# A two-helix minibinder against a Helicobacter DUF3972 protein

The starting design was a 63-residue minibinder whose two helices lay against a largely helical, hydrophobic surface of a DUF3972 domain-containing protein from Helicobacter. All structures and outcomes described here were computed, and none was measured in an experiment.

Target sequence, possibly one domain of the protein: MHQLINLDHFSALTNITKEELDSKLIHEYSGEKFIHPIDAINIFLQKIDNQLLAIDMNGNILEPIFLEKTIQTITFFYETLLKNKTEASTDIIQENQLLKNTLVSLQEECQTYQLQIQNLQKEVDKKNEEIEFLQRKYKLMWGKVSNIGGIKD

Starting binder: SSMSLEEIKEKIEEKIEELKEAAKNLIEVYEDEDSTIEELEEAKEKVKKIIKEILELLIELFQ

Predicted complex (target, then binder):
């Protein structure tokens, strides 16, 4: 998903109101409104063209704050886009590491279960041997009682 | 057109500094009573050109 710019922040930097924007350009997620960076850049460029055209020698005033705000807006675009580019790369690296750690954890858990299964199998084998021994012993006792010439019960 | 991320960063930062200097020049030209209309338009065009260059680089950074 492409990174979107917070509309309230964009409006504050550019002095472009939400009413001036085509509603098709506004995206809403989780109660916050956003604008696609390419759309934001194109709208900002159009506003700059209009404001530069308005500057003349005949009494229209160049406000130094206009140029400062323009530089701030460009810096904001730069920092936001750079951060998103680097965070996307960082997020992938972090997810890769998490998946590797999870894989190792699951492999260790599987090895532990395999050992437990082996131990339980050994216990079952021991119990089966004990049962067979007791069954043979019980049959021998039965044989001795029968050979004495009388079966009680 | 396939500049590295580092090359794009350097160029944008360089152009932002150029923009700051062009903006100062535009203010100086505008405030100077002896400036001609031609000098004002040149200063405005320089600011506009630099802004367009930065915005094109920002689009390249995004893509």
């Amino acid at each position: 998903m492409h990174q979107l710019i917070n509309l309230d922040h964009f409006s504050a930097l550019t002095n472009i109101t939400k009413e001036e924007l085509d509603s098709k350009l506004i995206h809403e997620y989780s109660g916050e409104k956003f604008i696609h960076p390419i759309d934001a850049i194109n709208i900002f460029l159009q506003k700059i063209d209009n404001q530069l055209l308005a500057i003349d020698m005949n009494g229209n005033i160049l406000e130094p704050i206009f140029l400062e705000k323009t530089i701030q807006t460009i810096t904001f675009f730069y920092e936001t886009l750079l951060k998103n580019k680097t965070e996307a790369s960082t997020d992938i690296i972090q997810e890769n590491q998490l998946l590797k750690n999870t894989l190792v954890s699951l492999q260790e858990e599987c090895q532990t279960y395999q050992l437990q299964i082996q131990n339980l199998q050994k216990e079952v084998d021991k119990k089966n041997e004990e049962i067979e021994f007791l069954q043979r012993k019980y049959k021998l006792m039965w044989g001795k009682v029968s050979n004495i010439g009388g079966i009680k019960d | 057109s396939s500049m590295s991320l580092e090359e794009i960063k350097e160029k944008i930062e360089e152009k932002i500094e150029e923009l700051k200097e062009a903006a100062k020049n535009l203010i100086e030209v505008y405030e100077d009573e002896d400036s001609t209309i031609e000098e004002l338009e040149e200063a405005k065009e320089k600011v506009k050109k630099i802004i367009k260059e930065i915005l094109e680089l920002l689009i390249e950074l995004f893509q």

The binder's first helix ran from target L82 and Y78 past I74, I71 and L67 to the loop at L62, where binder Y30 hydrogen-bonded to the backbone. The second helix returned across target I55, L52, L45 and I41 and ended near L81. Along the way, binder K44 hydrogen-bonded to the target backbone and binder K48 formed a salt bridge with target D49.

Each step mutated the reference, meaning the best binder up to that point.

## Step 1: Y30→L and K44→R

Y30→L with K44→R left the prediction about level, and neither was kept. Leucine, lacking tyrosine's hydroxyl, lost the hydrogen bonds to the backbone of target N60 and L62. Arginine rested on target L52 without the lysine's backbone bonds. New packing on target I48 and I38 may have offset these losses.

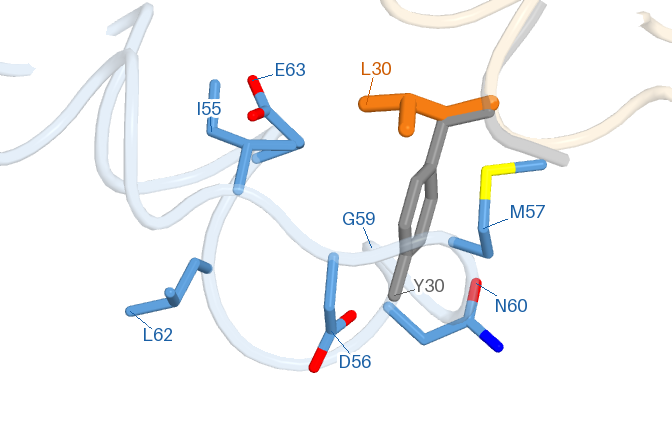
Y30→L near target I55, N60 and L62, with the old side chain gray, the new one orange and target residues blue. Each close-up shows one of several predicted models, with close polar atoms joined by dashes; only those that persist from model to model count as bonds in the text.

## Step 2: E41→R and K48→R

The predicted effect of E41→R and K48→R was positive, and both entered the reference. Binder R48 preserved the salt bridge to target D49 and the contact with L52, and also packed against D49. Binder position 41 had no stable partner before or after. Added positive charge may have suited a region bearing target D49 and D56, but neither mutation can be credited alone.

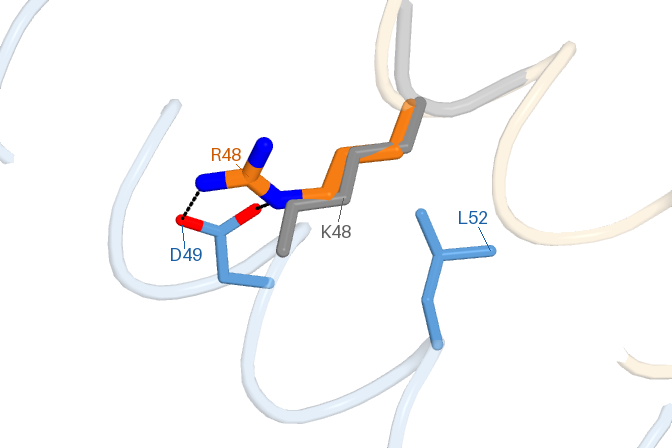
K48→R beside target D49 and L52.

## Step 3: E13→D and I16→V

With E13→D and I16→V, the modelled interaction got weaker, and the pair was dropped. Binder E13 had hydrogen-bonded to target Y78, and binder I16 had rested on target I74. Each replacement was a carbon shorter and may have lacked the reach, although the mutant could not be placed reliably enough to tell.

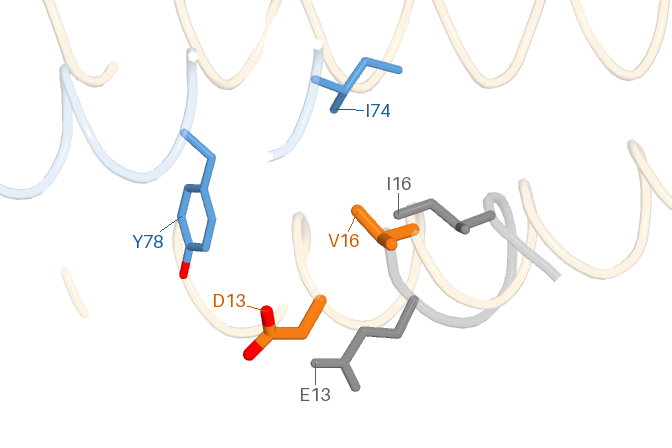
E13→D and I16→V with target I74 and Y78.

## Step 4: I54→K, L61→E and Q63→R

Together, I54→K, L61→E and Q63→R were predicted to be tolerated, leaving the reference unchanged. Lysine only grazed target I74, where isoleucine had packed. Glutamate traded leucine's contacts with target Y78 and L82 for a salt bridge to K85, while the binder's last residue lost its backbone hydrogen bond to that lysine. The binder also shifted, and its rearranged first-helix contacts made the balance hard to assign.

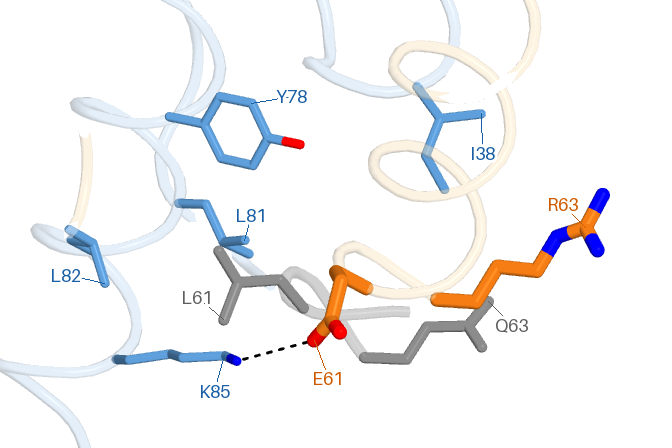
L61→E and Q63→R among target I38, Y78, L81, L82 and K85.

## Step 5: K52→R and F62→A

K52→R and F62→A made the modelled interaction stronger and were carried forward. Where lysine had lacked a stable partner, binder R52 gave target D49 a second salt bridge. Alanine kept contact with target I38 and L81 but gave up H36 and P37. The added charge pair was a plausible source of the gain, though the smaller residue may also have helped.

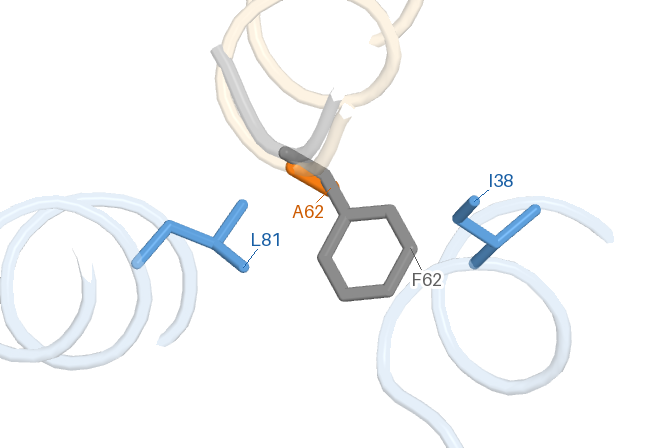
F62→A near target I38 and L81, with the old binder laid onto the new pose.

## Step 6: K20→R and R48→F

K20→R and R48→F had a roughly neutral predicted effect and were not retained. Binder position 20 stayed on target I71. Phenylalanine exchanged the salt bridge to target D49 for broad packing that included I48, L52, I55 and F66. The pose shifted and binder Y30 lost part of its hold on the target loop, so gains and losses may have cancelled.

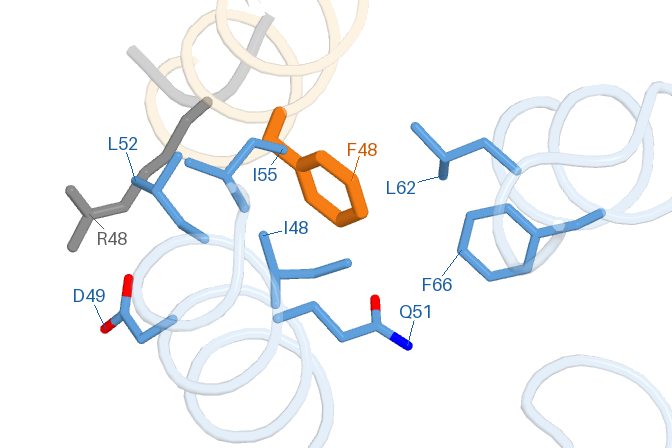
R48→F amid target I48, D49, Q51, L52, I55, L62 and F66.

## Step 7: L40→F

L40→F was predicted to be advantageous and joined the reference. Leucine had only brushed target D56, whereas the larger ring lay against I55, D56 and M57. The gain belonged to this single mutation, probably because it covered surface that leucine could not reach. It came despite binder Y30 losing its hydrogen bond to target N60.

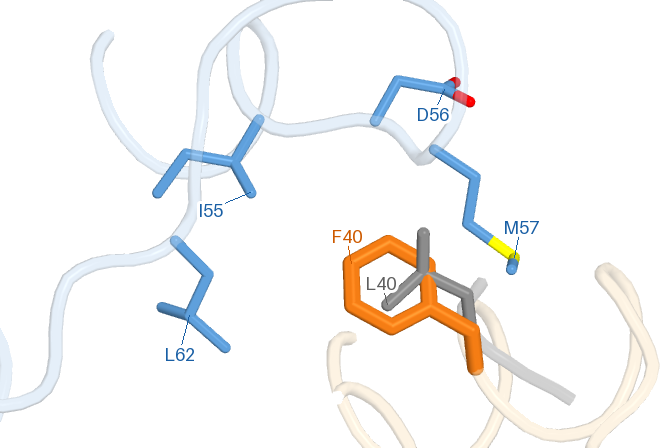
L40→F beside target I55, D56, M57 and L62.

## Step 8: F40→L and R48→K

The reversions F40→L and R48→K had a negative predicted effect and were discarded. Leucine lost the ring's packing on target I55, D56 and M57. Lysine still touched target L52 but made no salt bridge to D49. Because lysine had made that bridge in the starting design, its loss appeared to depend on the surrounding residues.

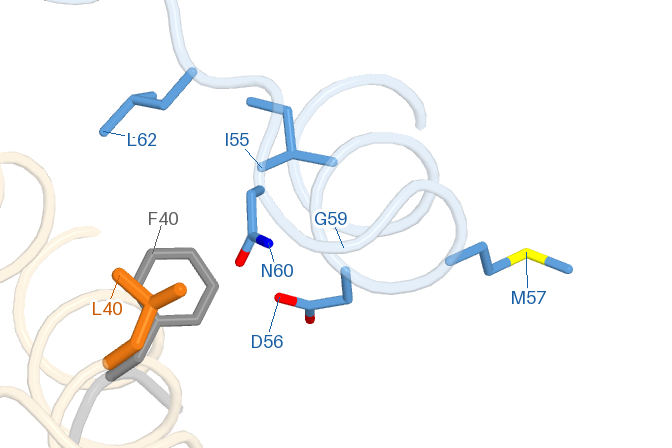
F40→L with target I55, D56, M57 and neighboring residues.

## Step 9: I16→Y and I59→A

I16→Y with I59→A was predicted to be severely damaging, so the reference stood. Tyrosine left target I74 for I71 and a hydrogen bond to T75, while binder K20 lost its own contact with target I71. Alanine scarcely reached target I41, which isoleucine had covered. Crowding at one site, a gap at the other, or both could explain the decline.

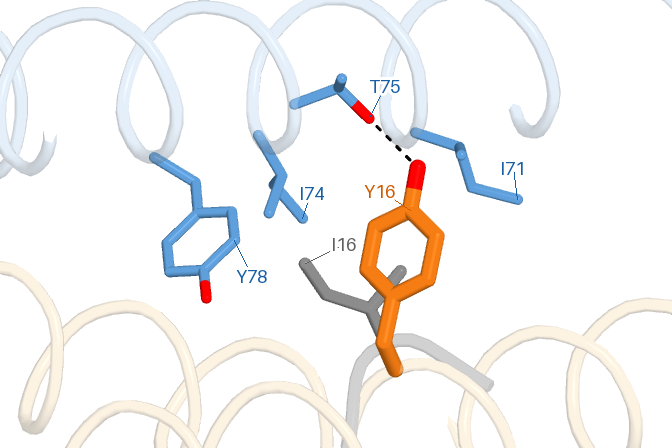
I16→Y among target I71, I74, T75 and Y78.

## Step 10: F40→L, R41→Q and K44→A

The modelled interaction got much weaker with F40→L, R41→Q and K44→A, and none was kept. The aromatic packing around target I55 largely disappeared, and alanine could not replace lysine's hydrogen bonds to the backbone of target L52 and I55. Glutamine gained a hydrogen bond to the backbone of target D56, apparently too little to compensate.

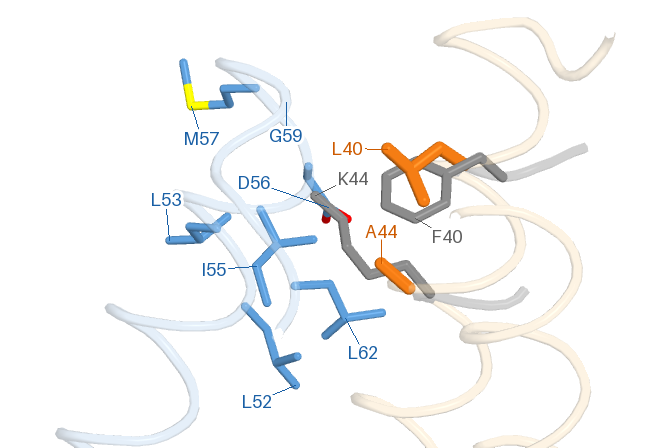
K44→A and F40→L near target L52, I55, D56 and M57.

## Step 11: K44→V

On its own, K44→V had a strongly negative predicted effect and was rejected. Valine kept contact with target L52, but its short nonpolar side chain could not hydrogen-bond to the backbone there or at I55. Binder F40 also lost target D56 and M57, suggesting that in this reference the lysine helped seat the neighboring ring.

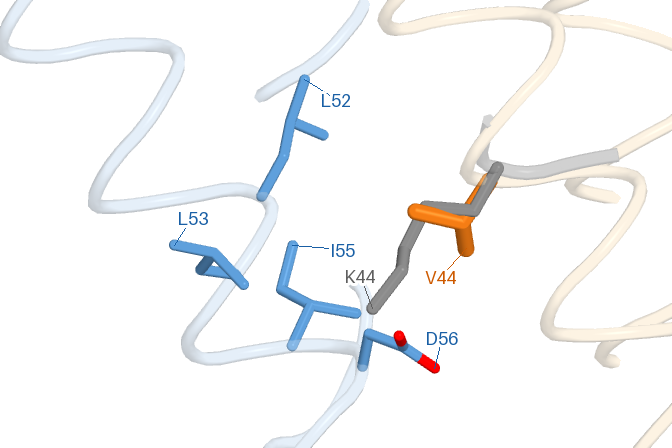
K44→V beside target L52, L53, I55 and D56.

## Step 12: R41→S and A62→P

R41→S and A62→P left the modelled interaction far weaker and were set aside. Neither residue at binder position 41 held a stable contact. Proline lost alanine's packing on target I38 and L81 and only skimmed K85. Having no backbone amide hydrogen, it may have distorted the end of the helix, although the lost positive charge could also have mattered.

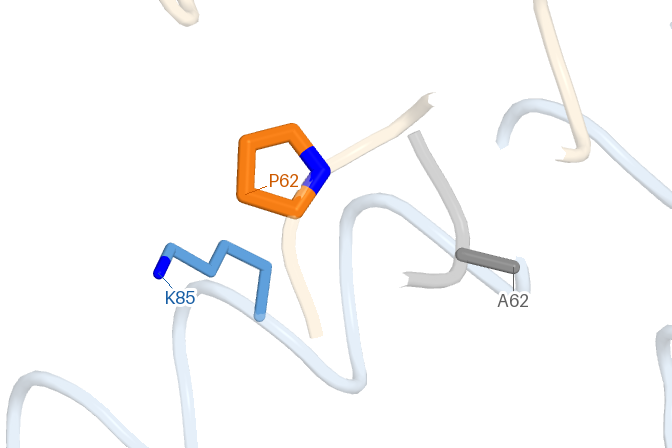
A62→P near target K85, with the old binder superimposed on the new pose.

## Step 13: L5→Y and L55→F

L5→Y and L55→F were predicted to be tolerated, without displacing the reference. Both rings preserved the leucines' contacts, with tyrosine adding target L82 and phenylalanine adding target I74. However, binder I51 lost target I48 and I74, and binder L26 lost target L67. The extra bulk seemed merely to redistribute the packing.

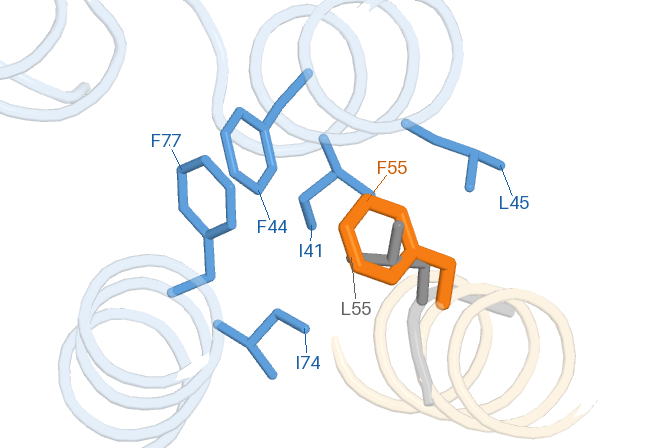
L55→F among target I41, F44, L45, I74 and F77.

## Step 14: Y30→S and F40→L

For Y30→S with F40→L, the predicted effect was negative, and neither went forward. Serine lost tyrosine's backbone hydrogen bond and nearly all its contact with target L62, while leucine had no lasting partner. Binder K44 also lost its bond to target L52. Shrinking both side chains probably loosened this end of the interface.

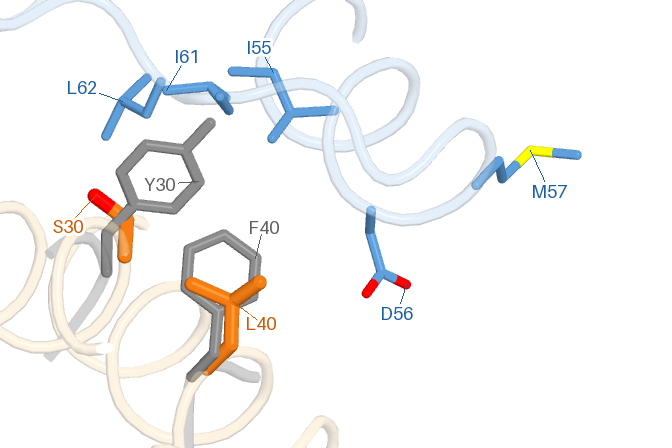
Y30→S and F40→L with target I55, D56, M57, I61 and L62.

## Step 15: I37→N and R41→K

The modelled interaction hardly changed with I37→N and R41→K, and the reference remained. Asparagine gave up most of isoleucine's contact with target M57, suggesting that this contact contributed little. Lysine preserved the positive charge and, like arginine, had no steady partner.

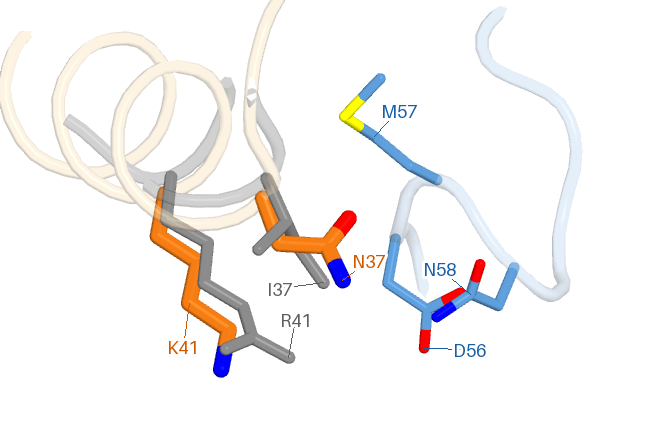
I37→N and R41→K near target D56, M57 and N58.

## Step 16: Y30→K, K44→V and K49→T

The combination of Y30→K, K44→V and K49→T was predicted to be advantageous and became the reference. Binder K30 reproduced tyrosine's packing and backbone hydrogen bond at target L62. Valine lost the backbone bonds of binder K44 but packed on target L52 and D56, while binder position 49 remained without a stable contact. Binder I27 gained target L62, and binder F40 exchanged target D56 and M57 for G59.

K44→V alone had been predicted to be very damaging, so one or both companions changed the result. The binder may have settled differently against the loop, but the contacts did not fully explain the reversal.

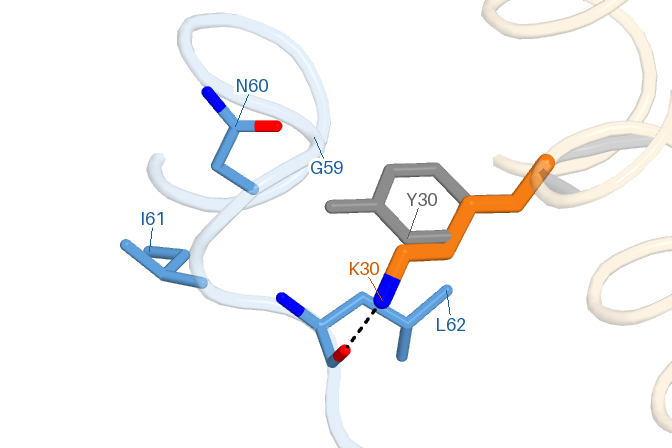
Y30→K beside target G59, N60, I61 and L62.

## Step 17: K46→E and I51→V

K46→E and I51→V made little predicted difference and were not adopted. Binder position 46 had no stable target contact with either charge. Valine retained isoleucine's packing on target I48 and I74, which probably explained why the smaller side chain was tolerated.

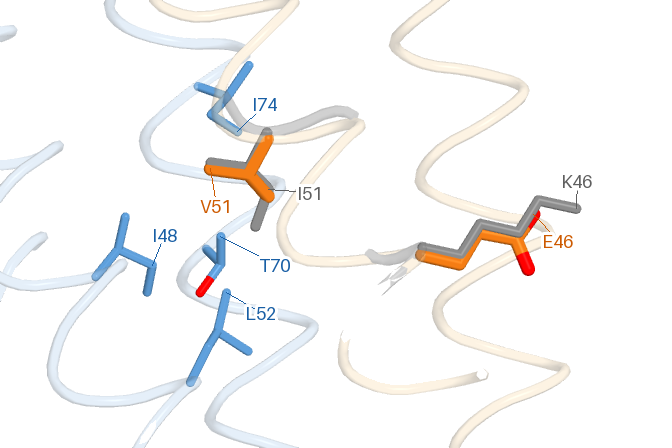
I51→V and K46→E with target I48, L52, T70 and I74.

## The final design

The best design came from step 16 and carried Y30→K, L40→F, E41→R, K44→V, K48→R, K49→T, K52→R and F62→A. It was predicted to be far better than the start, with a confidently modelled interface.

Final binder: SSMSLEEIKEKIEEKIEELKEAAKNLIEVKEDEDSTIEEFREAVEKVRTIIREILELLIELAQ

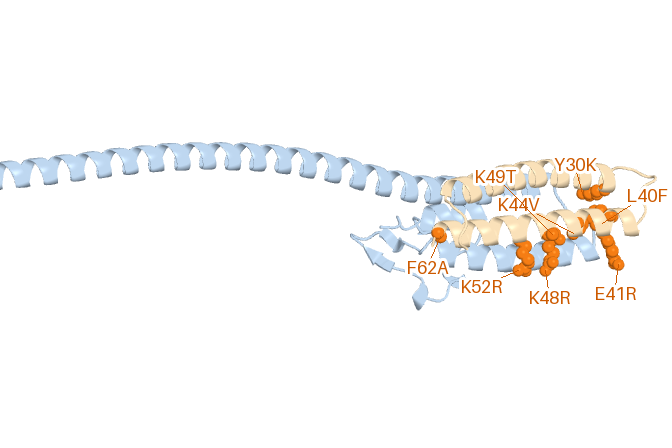
The final complex, with the target pale blue, the binder pale orange and side chains that differ from the start as orange spheres.

## What the target wants from a binder

The predictions favored an aliphatic core, with binder I12, I16, L19, L26 and I27 following the target from Y78 to L62, and binder I51, L55, L58, I59 and L61 covering target I48, F44, I41 and L81. Binder E13 supplied a hydrogen bond to target Y78. In the combinations tried, valine at binder position 51 and phenylalanine at 55 were tolerated, and alanine sufficed at 62.

Around that core, they favored positive charge facing the target's aspartates: in the final model, binder R48 and R52 paired with target D49, and binder R41 with target D56. Phenylalanine at binder position 40, against target I55, was the clearest individual gain. Position 30 suited a long hydrogen-bond donor, tyrosine or lysine, that reached the backbone of target L62. Position 44 depended on context, with valine favored only alongside Y30→K and K49→T.

The predictions argued against K44→V alone and against returning to leucine at binder position 40. They also disfavored shortening binder E13 and I16 together, combining a bulky residue at 16 with a small one at 59, and placing proline at 62 alongside serine at 41, although the blame within each pair remained unresolved.